The target is a bacterial Fido domain-containing protein.

Target sequence: MIRLAKGQVLQMHAELIAAAGGSSGIRDEALLDAALAAPFMSFGGMDLYPSLEQKAARLGYGLIKNHAMIDGNKRIGAHAMLVFLALNGIRLQYTQEELYTIILDVASGKSSQENLLTWIEAHKKT

Starting nanobody, numbered sequentially along the chain: QVQLVESGGGLVQPGRSLRLSCAASGYTGIFLEMAWYRQAPGKQRELVASIFTFGITIYADSVKGRFTISRDNGKNTVYLQMNSLKPEDTAVYYCNVGLGEYWGQGTQVTVSS

Predicted structure:
């Protein structure tokens, strides 16, 4: 399993801000660390999120909802999730409108982490 | 609108090299991921190699050690250096960017004696 390092996520965020605008920087570093760690947590040797899809959903959801960056929390949440899946051999198929919609729904509270996982499963390329 | 222009395909003998290029236009940012896929007759399209802005690369097992993916972010261009070509590398090669959003029309690579 290939895992994104904090520095890689920060580099991705900086590139997304440069391309699309907004203020760079971290608003709350503890919330960032929590969002990056949560997908890989275990208790008693048992992963809380056993599958790659579950880890990806948790990563995306946590980055969006923890709102750890000054700007671009939706963008980094979406991209980190998709990049994590791709690094681990899972390619999704979707339109940009489909992606935008699910990410906005997560940010607004209309969609849960479980809804995001269902969305990932429904868009897997076989 | 984003447009992808592939070049560099052709007919070559086994053991020779080709270099594929794909230039993206109509996009103002840097694609986080750029990739090459291939499709041989009667087979499913498969990932050959991909490269991310932060330098991570992925290769299909069948091409590791022979193919090298690289990118020039200033030109929004991705390259595939294909060395030690084999007949089984014969396929249409497709450029893909935007984590699956945009596809080129493909360039034919034929490896035969």
């Amino acid at each position: 399993m290939i895992r994104l390092a904090k520095g890689q996520v920060l580099q991705m965020h900086a590139e997304l801000i440069a391309a699309a605008g907004g203020s760079s920087g971290i608003r709350d570093e503890a919330l960032l660390d929590a969002a990056l760690a949560a997908p890989f947590m275990s208790f008693g040797g048992m992963d809380l999120y056993p599958s790659l899809e579950q880890k990806a959903a948790r990563l995306g959801y946590g980055l969006i909802k923890n709102h750890a960056m000054i700007d671009g929390n939706k963008r980094i949440g979406a991209h980190a999730m998709l990049v994590f899946l791709a690094l681990n051999g899972i390619r999704l198929q979707y339109t940009q409108e489909e992606l935008y919609t699910i990410i906005l729904d997560v940010a607004s509270g209309k969609s849960s982490q479980e809804n995001l996982l269902t969305w990932i499963e429904a868009h897997k390329k076989t | 609108q984003v447009q992808l222009v592939e070049s560099g395909g052709g007919l070559v003998q086994p053991g020779r090299s080709l270099r594929l290029s794909c230039a993206a236009s109509g996009y103002t940012g840097i694609f986080l991921e750029m990739a090459w896929y291939r499709q041989a007759p009667g087979k499913q399209r498969e990932l050959v190699a991909s490269i991310f802005t932060f330098g991570i690369t992925i290769y299909a097992d069948s091409v590791k050690g022979r193919f090298t993916i690289s990118r020039d972010n200033g030109k929004n261009t991705v390259y595939l250096q294909m060395n030690s070509l084999k007949p089984e590398d014969t396929a249409v090669y497709y450029c893909n960017v935007g984590l699956g959003e945009y596809w080129g029309q493909g360039t034919q690579v034929t490896v035969s004696s």

Binding has not been measured, and every structure and effect described here comes from a model that predicts structures.

What happens with serine in place of Glu33, in the binder's CDR1? The variant ranks far worse than its parent, the starting design, and is dropped. Glu33 forms a salt bridge with the target's Arg91, and with serine the model cannot place the binder reliably. A short, neutral side chain probably cannot stand in for that charge pair.

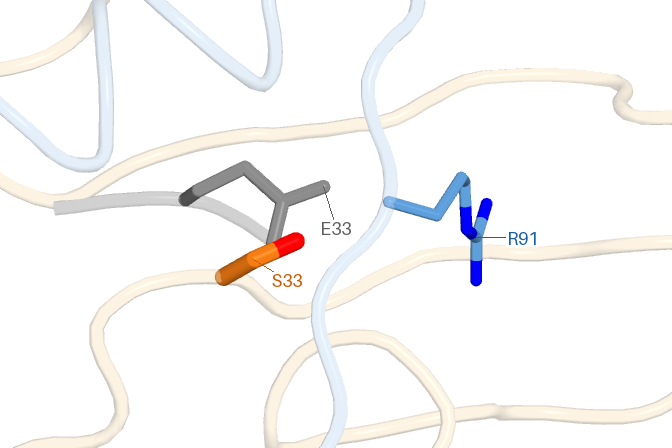
Serine (orange) in place of Glu33 (gray), with the target's Arg91 (blue). In every panel, a dashed line is a polar contact in that particular model; the text goes by what most predictions agree on, which may be fewer bonds.

How does the binder fare with tyrosine in place of Ile58, in CDR2? It is predicted to bind worse, so isoleucine stays. Ile58 rests against the target's Leu87, a pairing of two aliphatic side chains. The variant's position on the target is uncertain, but a larger ring with a polar tip may suit that spot poorly.

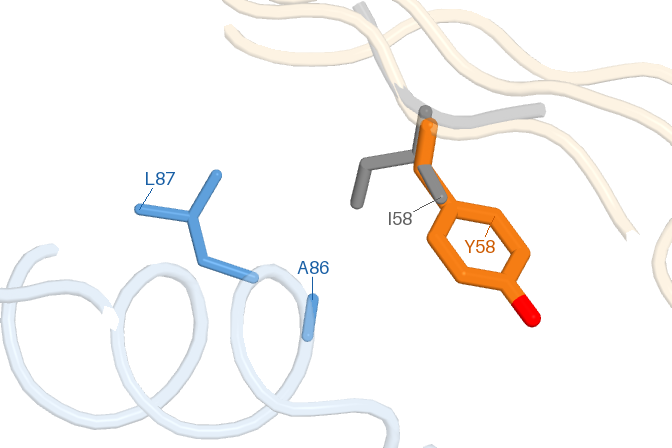
Tyrosine in place of Ile58, with the target's Ala86 and Leu87.

What about arginine in place of Leu32, in CDR1? This is a large predicted loss, and the parent stands. Leu32 lies against the target's Leu16 and His79, whereas the variant has no dependable binding arrangement. The likely cost is putting a long, charged side chain into a mostly nonpolar patch.

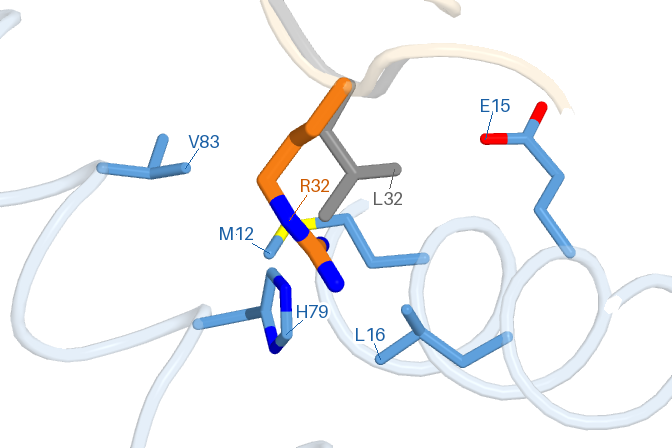
Arginine in place of Leu32, laid onto the parent's pose, with the target's Met12, Glu15, Leu16, His79 and Val83.

What does isoleucine in place of Phe52 do in CDR2? By the model, the variant is far less likely to bind, and it is set aside. The parent's ring covers the target's Val83 and Leu87; without it, the predicted complex is unreliable. Isoleucine is also hydrophobic, which suggests that the ring's breadth or flat shape matters.

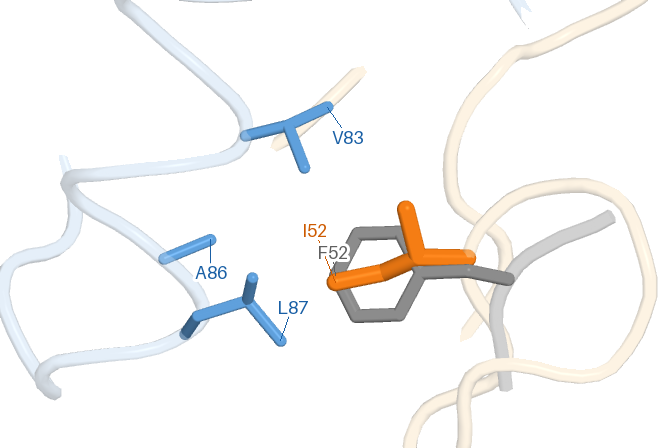
Isoleucine in place of Phe52, with the target's Val83, Ala86 and Leu87.

How does valine in place of Ala35, in CDR1, compare? It ranks about the same and is not adopted. Ala35 has no consistent contact with the target, and valine only grazes its Arg91. The binder's Leu47 also meets Arg91, but Leu99 leaves the target's Leu82, and the hydrogen bonds from binder Thr53 and Glu101 to target Glu15 and Gln96 disappear. These shifts may offset one another.

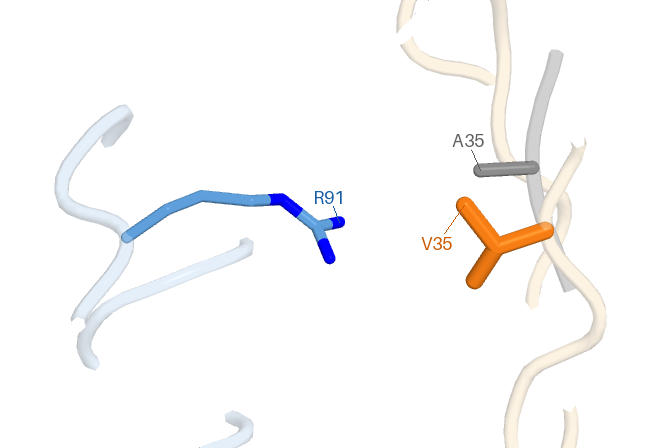
Valine in place of Ala35, with the target's Arg91.

What follows from phenylalanine in place of Leu32, in CDR1? The predicted effect is negative, and the parent is kept. On the target, the ring retains His79 and reaches Met12 and Val83 but gives up Leu16, while the binder's Leu99 loses the target's Leu82. The patch seems to admit a bulky ring only at the expense of other packing.

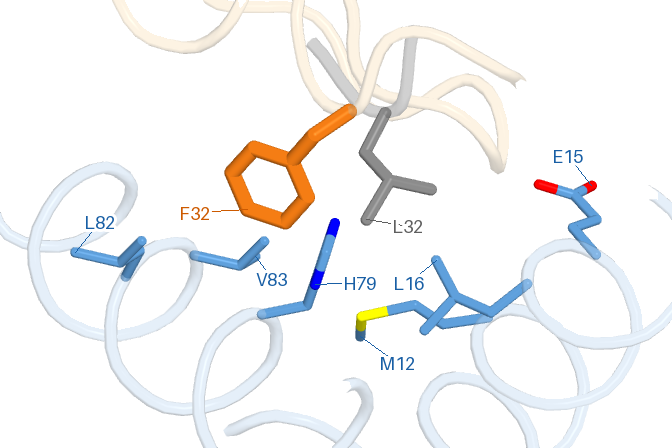
Phenylalanine in place of Leu32, with the target's Met12, Glu15, Leu16, His79, Leu82 and Val83.

In CDR3, what comes of aspartate in place of Gly98? The variant ranks worse and is discarded. Gly98 just brushes the target's Tyr94 and Gln96, and with aspartate the model is unsure where the binder sits. Such light contacts do not explain the loss; the loop may need glycine's flexibility or lack room for a charged side chain.

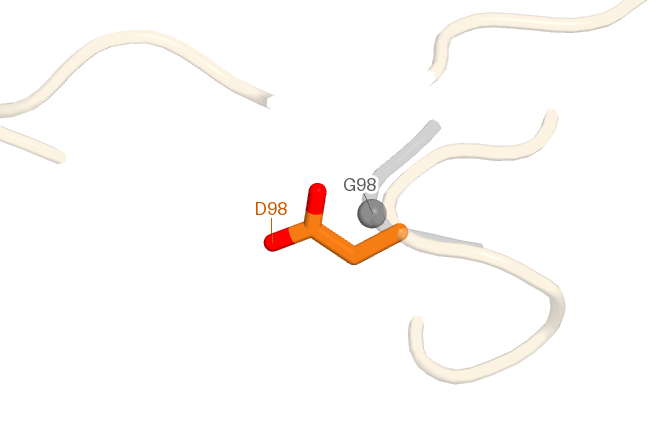
Aspartate in place of Gly98, with no target residue near enough to draw.

What is the effect of valine in place of Phe54, in CDR2? Predicted binding is essentially unchanged, and phenylalanine remains. The ring touches the target's Leu4, Gln8, Met12 and Val83, while valine touches Gln11 and Met12. Elsewhere, binder Ile30 and Leu32 pick up target Ala19 and Val83, respectively, and binder Gly98 gains a backbone hydrogen bond to target Gln96. These additions may compensate both for the smaller side chain and for the binder's Phe52 parting from the target's Leu87.

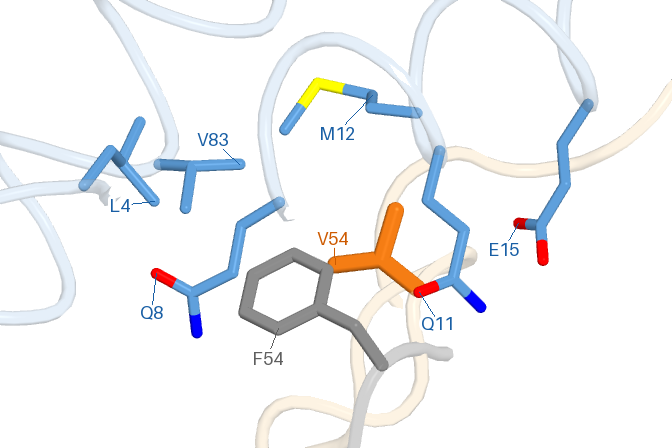
Valine in place of Phe54, with the target's Leu4, Gln8, Gln11, Met12, Glu15 and Val83.

How does tryptophan in place of Ile58 fare in CDR2? It brings a predicted loss and is not kept. Isoleucine's contact with the target's Leu87 gives way to a poorly defined complex. Together with the tyrosine result, this suggests that a compact aliphatic group fits here better than a large aromatic one.

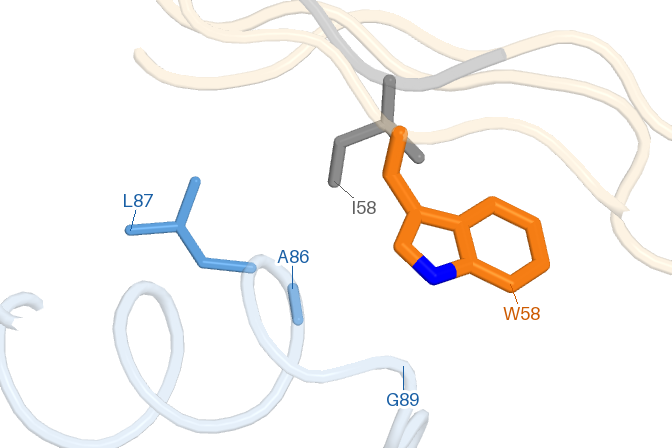
Tryptophan in place of Ile58, with the target's Ala86, Leu87 and Gly89.

And tryptophan in place of Phe54, in the same loop? The model finds this variant less likely to bind, so the parent carries on. Phe54 sits among the target's Leu4, Gln8, Met12 and Val83, but no trustworthy placement emerges with tryptophan. Since valine is tolerated, the site appears to accept a smaller side chain more readily than a larger one.

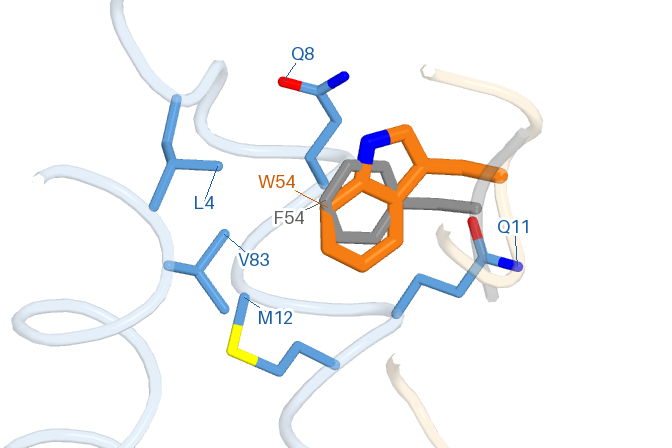
Tryptophan in place of Phe54, with the target's Leu4, Gln8, Gln11, Met12 and Val83.

What happens in CDR1 with aspartate in place of Gly29? The predicted effect is neutral, and glycine stays. Gly29 skims the target's Ala19, whereas aspartate forms a salt bridge with the target's Arg75. The new attraction may do no more than repay the cost of taking water away from both charges.

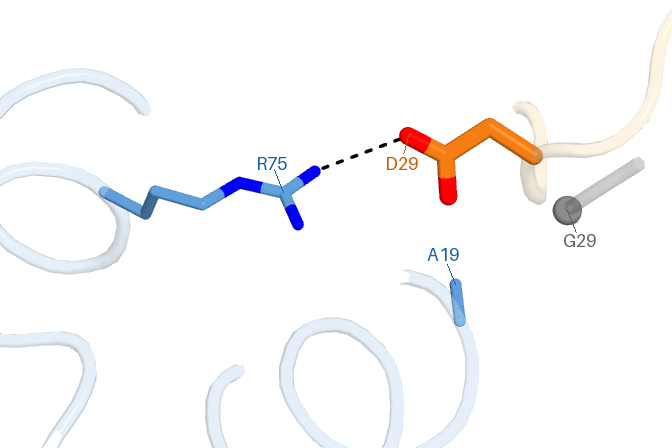
Aspartate in place of Gly29, with the target's Ala19 and Arg75.

Where does valine in place of Phe52, in CDR2, leave the binder? It is predicted to bind far worse, and the change is dropped. With the ring gone from the target's Val83 and Leu87, the model settles on no clear arrangement. As with isoleucine, a smaller branched side chain probably cannot span this hydrophobic stretch of helix.

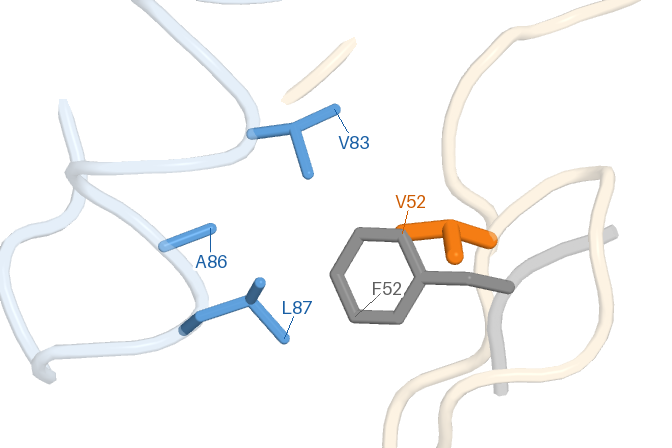
Valine in place of Phe52, with the target's Val83, Ala86 and Leu87.

What about serine in place of Thr53, in CDR2? The variant ranks better and becomes the parent. Threonine both hydrogen-bonds to the target's Glu15 and presses against it; serine keeps just the hydrogen bond. The binder's Leu32 now also reaches the target's Met12 and Glu15, and framework Leu47 meets the target's Arg91. Removing a methyl group while keeping the hydroxyl may let the neighboring residues settle more closely.

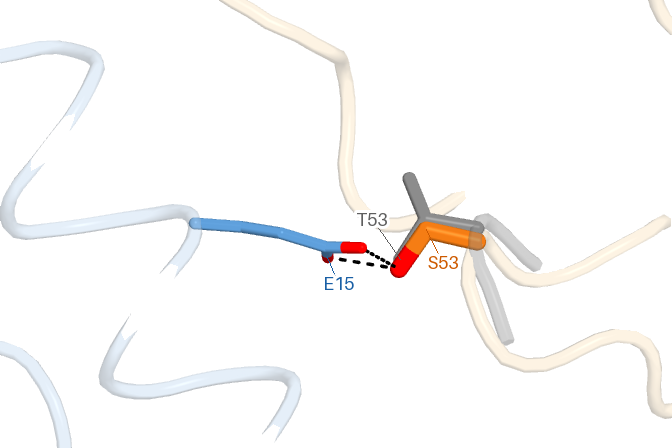
Serine in place of Thr53, with the target's Glu15.

How does arginine in place of Gly100, in CDR3, compare with this new parent? The result is a predicted loss, so glycine is retained. Gly100 makes no lasting contact with the target. Arginine hydrogen-bonds to the backbone of the target's Leu92 but brings its positive charge near the target's Lys125. That repulsion, or reduced loop flexibility, may outweigh the added bond.

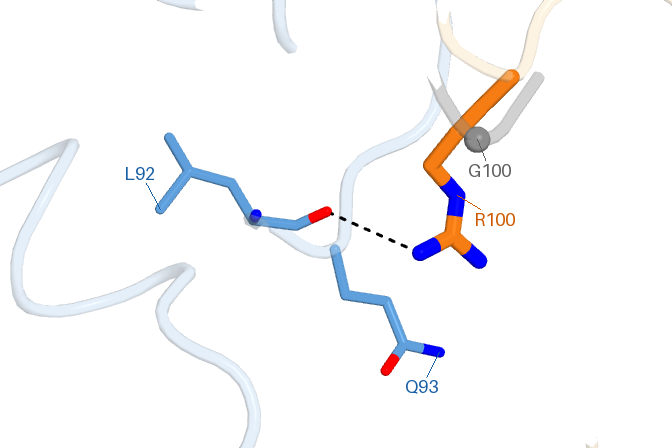
Arginine in place of Gly100, with the target's Leu92 and Gln93.

What does asparagine in place of Ser53 do in CDR2? The predicted effect is strongly negative, and serine stays. Asparagine touches the target's Glu15 without making serine's hydrogen bond. The binder's Leu32 also loses the target's Glu15 and Leu16, and Phe52 loses the target's Leu87. The longer amide seems unable to match the geometry of a short hydroxyl and may push its neighbors away.

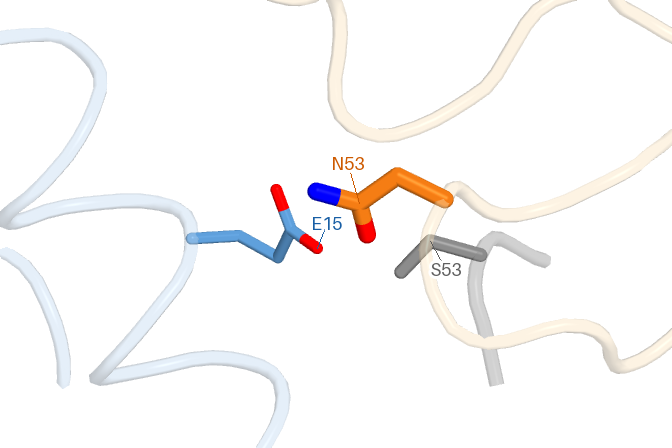
Asparagine in place of Ser53, with the target's Glu15.

What comes of isoleucine in place of Leu32, in CDR1? The variant is predicted to bind far better and becomes the parent. Like leucine, isoleucine lies against the target's Met12, Leu16 and His79, though it no longer touches Glu15. The contacts alone do not explain so large a gain. Branching closer to the backbone may steady the loop or fit the nonpolar patch more snugly.

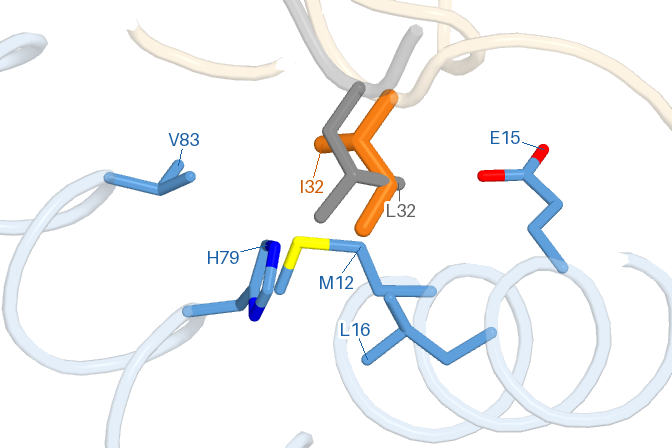
Isoleucine in place of Leu32, with the target's Met12, Glu15, Leu16, His79 and Val83.

The best design overall carries isoleucine in place of Leu32 and serine in place of Thr53. It ranks far better than the start, and its interface is predicted with confidence.

Final sequence: QVQLVESGGGLVQPGRSLRLSCAASGYTGIFIEMAWYRQAPGKQRELVASIFSFGITIYADSVKGRFTISRDNGKNTVYLQMNSLKPEDTAVYYCNVGLGEYWGQGTQVTVSS

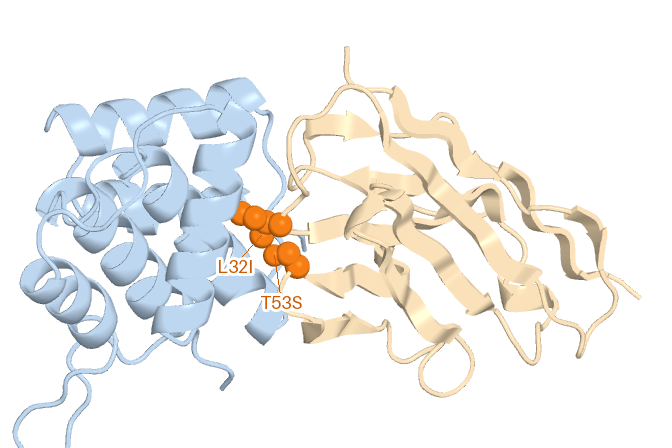
The whole final complex, with the target pale blue, the binder pale orange and the changed side chains, Ile32 and Ser53, as orange spheres.

Against this target, the predictions favor well-fitted hydrophobic side chains from CDR1 and CDR2 on the target's helices. Binder position 32 does best with isoleucine against the target's Met12, Leu16 and His79; phenylalanine ranks worse than leucine, and arginine far worse. Position 52 favors phenylalanine over the target's Val83 and Leu87, with large predicted losses for isoleucine and valine. Binder Ile56 and Ile58 also meet Leu87, and large aromatics are best avoided at 58. Position 54, by the target's Met12, accepts phenylalanine or valine but ranks worse with tryptophan.

Among polar residues, the predictions favor a small hydroxyl at binder position 53 to hydrogen-bond with the target's Glu15, with serine ahead of threonine and asparagine far behind. Glutamate is strongly preferred to serine at position 33, although its starting salt bridge with the target's Arg91 is not among the final design's contacts. In CDR3, where Leu99 ends up against the target's His79 and Val83 and makes a backbone hydrogen bond to its Tyr94, the flanking glycines are preferred to aspartate at 98 or arginine at 100. An extra salt bridge or hydrogen bond does not by itself bring a predicted gain; the gains here come from small changes of shape at positions already touching the target.